Researcher: The target is an ImmA/IrrE family metallo-endopeptidase from Acetilactobacillus jinshanensis: MVATMIIDDVINDLVAFAKRHHIIIKFLKMPSGMRSLAFIKQKFIIINTNCPESQLPFKIAHELGHVLLESDDRIFHSKSMDNRFSSEGTANDVALHLLIKFYLDECEEYNLNSVQPIMEQLHIAPKFLAKVQRITKECLTH

The starting design is a 63-residue minibinder: MSELEALPFFIAGAILSLEDLQQAVERGDNEQTIDDAREVQWMLKILKERIERVIKELRGENN

Here is the predicted structure of the unmutated complex.
Amino acid sequence: MVATMIIDDVINDLVAFAKRHHIIIKFLKMPSGMRSLAFIKQKFIIINTNCPESQLPFKIAHELGHVLLESDDRIFHSKSMDNRFSSEGTANDVALHLLIKFYLDECEEYNLNSVQPIMEQLHIAPKFLAKVQRITKECLTH
Amino acid sequence: MSELEALPFFIAGAILSLEDLQQAVERGDNEQTIDDAREVQWMLKILKERIERVIKELRGENN
């Protein structure tokens, strides 16, 4: 109910964000388990929709992360660039920043003391708890 | 993923962009037509570049 509405809203925010940054997203039903694709130099992303809808925000944000890291988009370079992490880990960092930003944009009031609603409503894996806490605090305090 | 293995995704993307443009033109939605036409231009550009690389791959040319 409420969780379903936030998922759709965040998806729309991610798609609008991609459009503003000249990134093409296409949604295709591909074989189950096949990974979504980022053709980074072409700024072209294909999202496999053969998955639960709850997984789409992270999948979209993750592929956007790959493209944004190579596009010189200054919004995320200083916070996401850590040479100690793999490219997949760095793309996840960008993905979390996007997801949290758009979640907070859709929520008019938020309690800084808990990130449980963000984790639950966007289906973010528990292993990211510490990162979500840090990013949420950064977004709320500037 | 090889150039050839990726080609169907570029084809599918171009087809979807063309279908969107066609619908915008048929509706008479001029602003959407401009937006969709620009996306088609981009999709056709990257499809053309992919096709060129596929031809080189199939001929065994490496540049």

How does it sit?

Modeller: All structures and binding outcomes here are computed predictions, not measurements. On the binder's first helix, Ala6, Phe9, Phe10 and Ala12 cover a largely hydrophobic target surface including Leu28, Met30, Phe39 and Phe44. On its second, Trp42, Met43 and Ile46 lie against target Ile24, Gln42 and Phe44. Binder Ser17 and Glu39 make polar contacts with target Lys26. Each variant mutates the best binder so far, the template.

Researcher: F9P and A12R replace residues resting on the target's Met30 patch and Leu28, respectively. Is this variant predicted to outperform the template?

Modeller: No, it underperforms badly, with no reliable placement. Proline may disrupt the helix, and arginine may crowd a nonpolar contact.

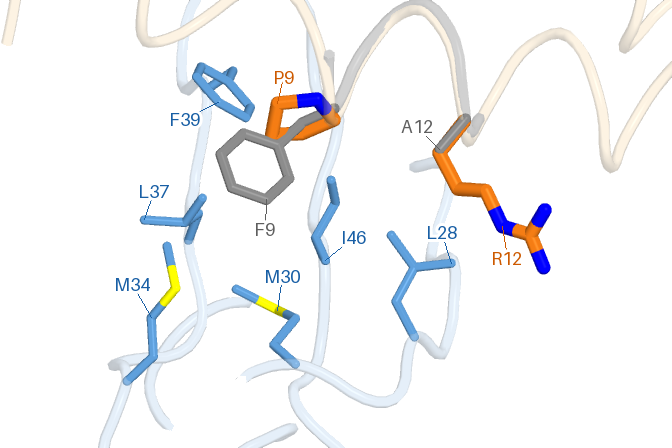
F9P and A12R overlaid on the earlier pose near target Leu28 and Met30, with old side chains gray, new ones orange and target residues blue. Here and below, any dashes link polar atoms that lie close in one sampled model; the text follows the consensus of the predictions, so the two can differ.

Researcher: L16S changes a leucine lying against target Lys26. Does it retain less predicted affinity?

Modeller: Yes, far less, and its position becomes uncertain. Serine is probably too small and polar to replace leucine's packing.

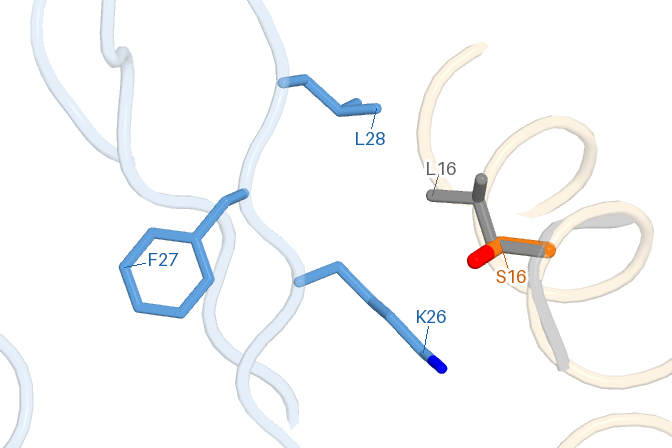
L16S overlaid on the earlier pose, near target Lys26 and Leu28.

Researcher: Binder Leu18 has no lasting target contact. What is the expected outcome of L18I?

Modeller: Probably diminished binding. Isoleucine makes no lasting contact either, so the interface doesn't explain it.

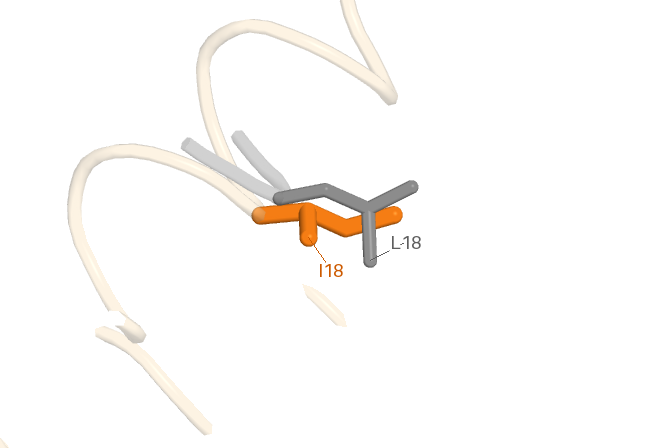
L18I, with no target residue close enough to draw.

Researcher: R50M replaces an arginine grazing target Phe39 and Gln42. Should the variant hold on as well as before?

Modeller: No, it is predicted to hold far less well, without a dependable pose. Such marginal contacts leave that unexplained.

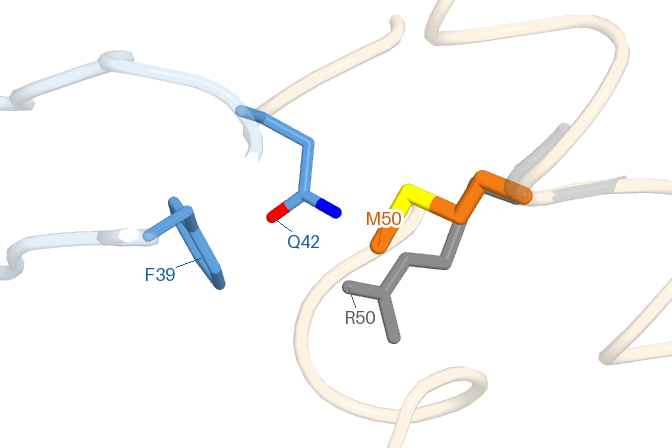
R50M overlaid on the earlier pose, near target Phe39 and Gln42.

Researcher: I46L alters a contact with target Gln42 and Phe44. Is it expected to outperform the template?

Modeller: No, performance is on par, so isoleucine stays. Leucine, similarly hydrophobic, keeps both partners, although binder Trp42 loses its hydrogen bond.

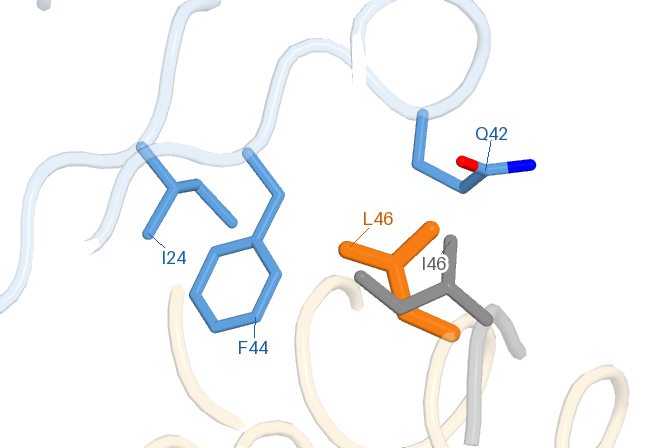
I46L beside target Ile24, Gln42 and Phe44.

Researcher: A6K changes an alanine against target Phe39, and R50Q the arginine skimming Phe39 and Gln42. Is predicted affinity lower?

Modeller: No, it is higher, and this becomes the template. Lys6 still meets target Phe39, perhaps offering more surface through its long stem, while Gln50 makes no stable contact. Neither mutation can be credited alone.

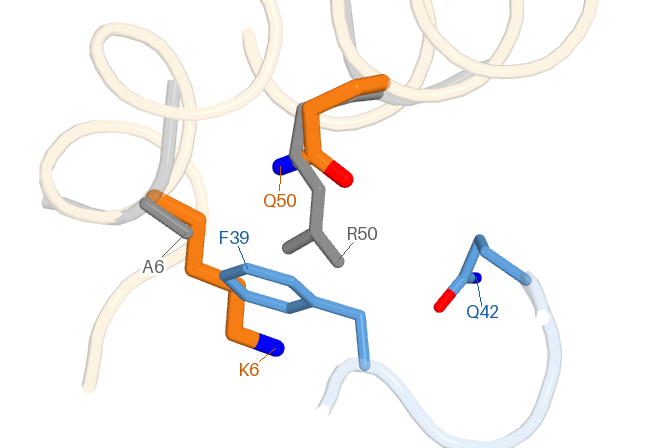
A6K and R50Q with target Phe39 and Gln42.

Researcher: Binder Phe10 touches target Phe39, Gln42 and Phe44. What is expected of F10V?

Modeller: Probably improved binding, and it is carried forward. Valine touches only target Phe39, while binder Phe9 trades target Leu37, Phe39 and Ile46 for Pro31. The smaller side chain may let the helix settle differently.

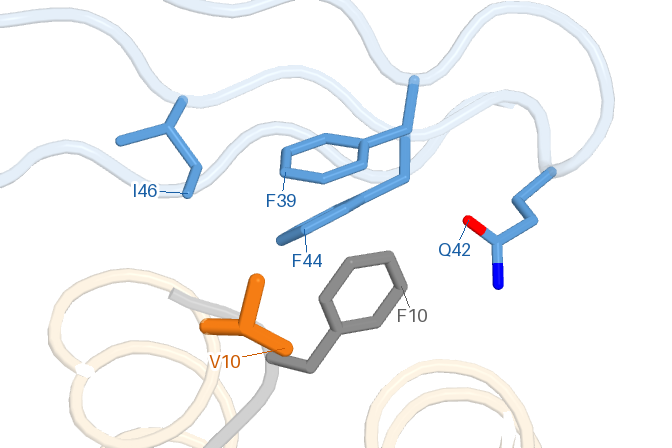
F10V beside target Phe39, Gln42 and Phe44.

Researcher: V10D and S17W replace that valine and the serine hydrogen-bonded to target Lys26. Does the modelled binder hold on as well?

Modeller: No, far less well, and it cannot be placed confidently. Burying a charge or crowding the target lysine could each be responsible.

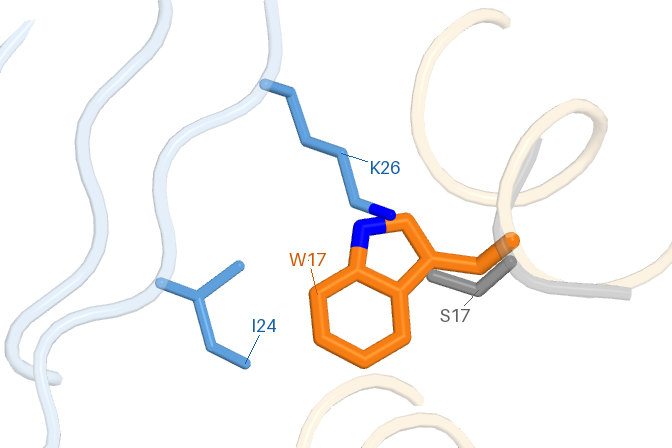
S17W overlaid on the earlier pose, near target Ile24 and Lys26.

Researcher: F9Y modifies the ring against target Met30, Pro31 and Met34. Is it predicted to beat the template?

Modeller: No, it comes out level and is not kept. Tyrosine preserves those contacts and adds target Leu28, suggesting either ring suits this patch.

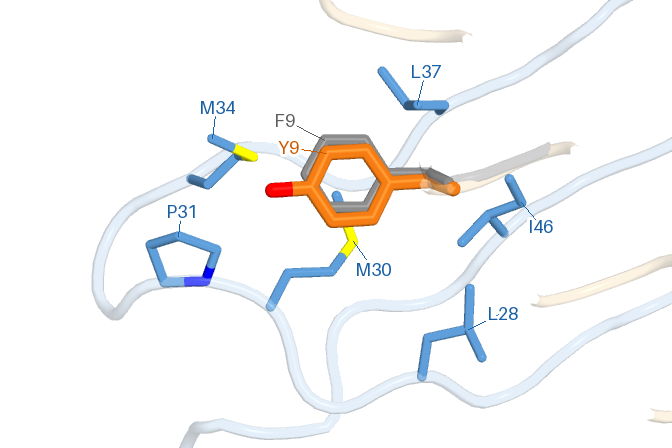
F9Y among target Leu28, Met30, Pro31 and Met34.

Researcher: F9H changes the same ring, and E39F the glutamate salt-bridged to target Lys26. Does the variant retain less computed affinity?

Modeller: Yes, much less, with no trustworthy pose. Histidine may be too polar for the methionines, and phenylalanine cannot form the salt bridge.

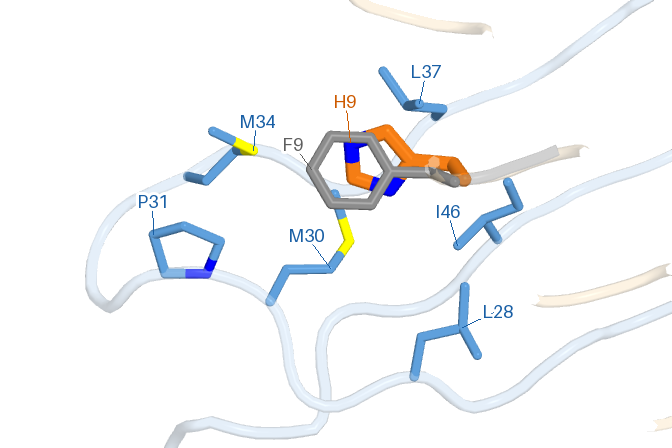
F9H overlaid on the earlier pose, near target Met30, Pro31 and Met34.

Researcher: What outcome is expected from F9L with E39N, at those same contacts?

Modeller: Probably greatly diminished binding, again without a clear placement. Losing the aromatic ring, the negative charge or both could account for it.

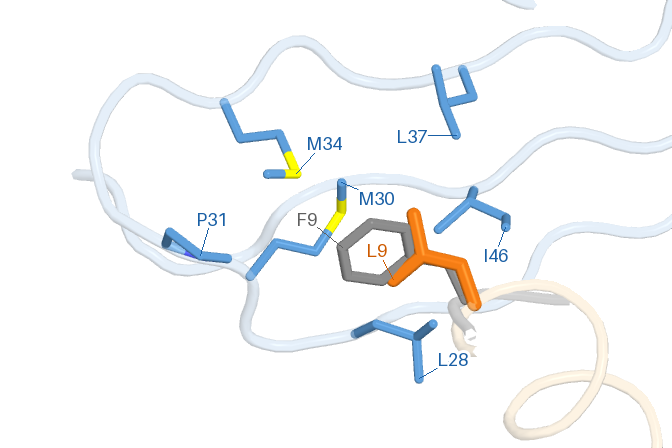
F9L with target Met30, Pro31 and Met34.

Researcher: Binder Met1 now touches target Met34 and Leu37, and binder Glu49 hydrogen-bonds to target Gln42. With M1W and E49V, should it hold as well?

Modeller: No, its predicted hold is far weaker. Tryptophan keeps only target Met34, and valine merely rests against Gln42. Poorer packing or the missing hydrogen bond may be the cost.

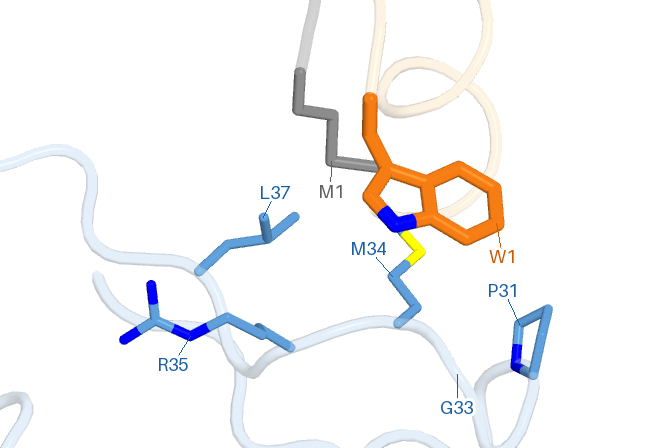
M1W near target Met34 and Leu37.

Researcher: G13A replaces a glycine scarcely reaching target Lys26 and Leu28. W42R replaces a tryptophan touching target His22 and Ile24 and bonding to Gln42's backbone. Is the pair predicted to outperform the template?

Modeller: Yes, and it becomes the template. Ala13 nestles against target Lys26 and Phe44. Arg42 keeps target Ile24 and hydrogen-bonds to the backbones of His22, Gln42 and Lys43. Alanine plausibly fills a gap while arginine supplies more donors, but their contributions cannot be separated.

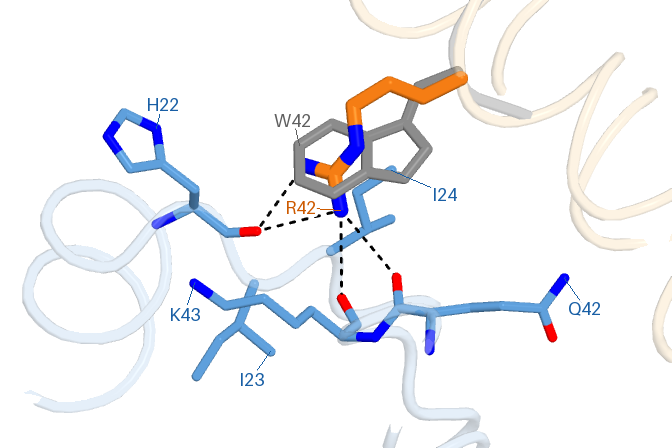
W42R with target His22, Ile24, Gln42 and Lys43.

Researcher: L16Q and I46F change residues lying on target Leu28 and on Gln42 and Phe44, respectively. Is less predicted affinity retained?

Modeller: Yes, far less. The binder sits differently, with Gln16 on target Leu37 and Phe39, and Phe46 on target Met30 and Pro31. Added polarity or bulk may spoil the earlier fit.

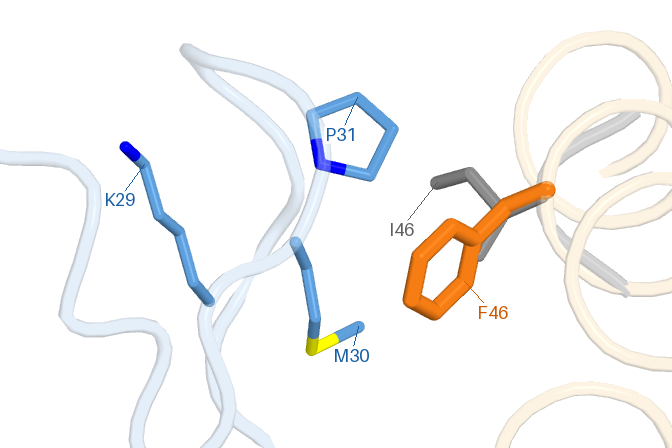
I46F near target Met30 and Pro31, with the old binder overlaid on the new pose.

Researcher: A13G and R42Y replace the alanine on target Lys26 and Phe44 and the backbone-bonding arginine. What is expected?

Modeller: Probably diminished binding. Glycine only brushes the target, and tyrosine touches target Ile24 without the backbone bonds. Either loss could matter.

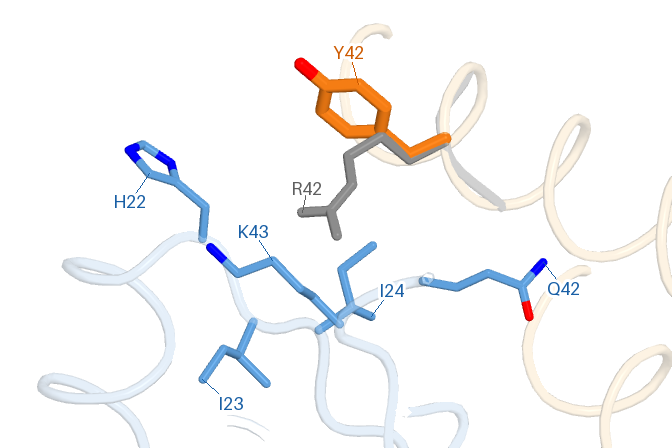
R42Y with target His22, Ile24, Gln42 and Lys43.

Researcher: Binder Glu39 touches target Ile24 and pairs with Lys26. With E39N alone, does the modelled hold remain as good?

Modeller: No, it is much weaker. Asparagine keeps target Ile24 but loses the salt bridge. Binder Asp20 pairs with that lysine instead, apparently an inadequate substitute.

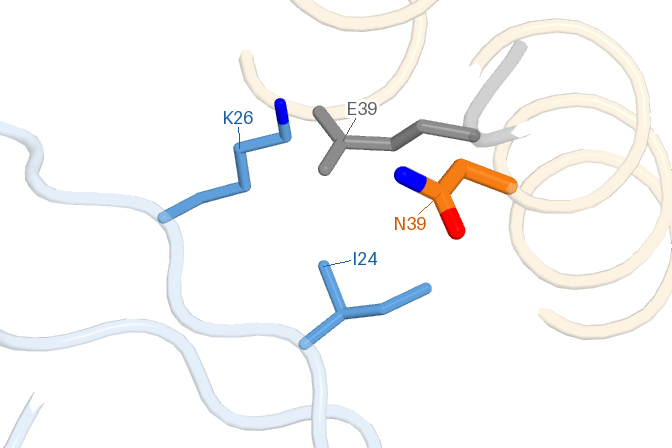
E39N beside target Ile24 and Lys26.

Researcher: S17Q changes the serine bonded to target Lys26, and R53Q an arginine brushing target Phe39 and Gln42. Is this predicted to surpass the template?

Modeller: No, it falls far short. Gln17 bonds to and presses against the lysine, but binder Glu39 loses its salt bridge. The longer side chain may disturb that pairing, though R53Q could contribute.

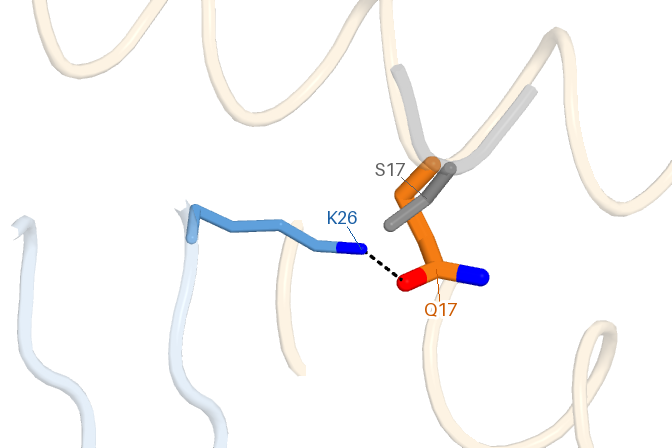
S17Q beside target Lys26.

Researcher: Does R53V, replacing that same peripheral arginine, retain less predicted affinity?

Modeller: No, about the same, and the template stays. Valine makes no persistent contact, suggesting this position contributes little.

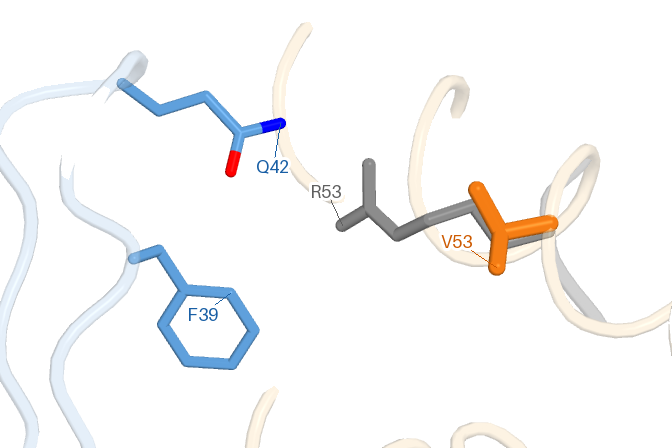
R53V with target Phe39 and Gln42.

Researcher: Which design is best overall?

Modeller: The one carrying A6K, F10V, G13A, W42R and R50Q. Its interface is confidently modelled, and it is predicted to bind far better than the start: MSELEKLPFVIAAAILSLEDLQQAVERGDNEQTIDDAREVQRMLKILKEQIERVIKELRGENN

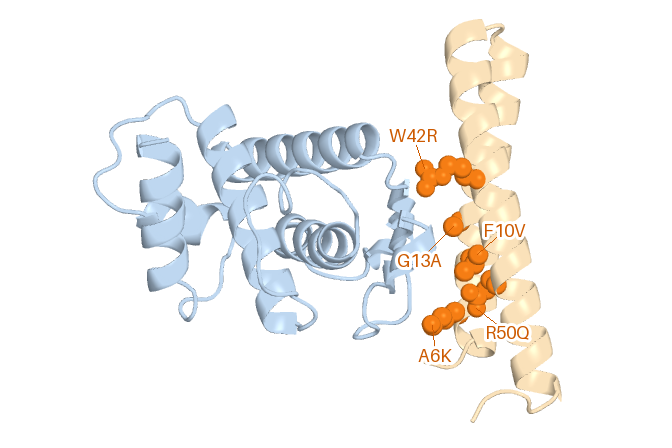
The final complex, with target pale blue, binder pale orange and side chains differing from the start as orange spheres.

Researcher: What does this target want from a binder?

Modeller: The predictions favor a hydrophobic face with well-placed polar partners. On the binder's first helix, that means phenylalanine or tyrosine at 9 for the target's methionine loop, valine over phenylalanine at 10, and leucine at 16. On the second, Met43 and isoleucine or leucine at 46 cover target Phe44. Target Lys26 is best served by glutamate at 39 alongside serine at 17. Alanine at 13 with backbone-bonding arginine at 42 is favored as a pair, as is lysine at 6 with glutamine at 50.

They disfavor losing the binder's Glu39 salt bridge, and variants putting proline or polar side chains at 9, 10, 12 or 16 generally fare badly, though most carry a second mutation. L18I and R50M are also best avoided, despite lying outside the main contacts.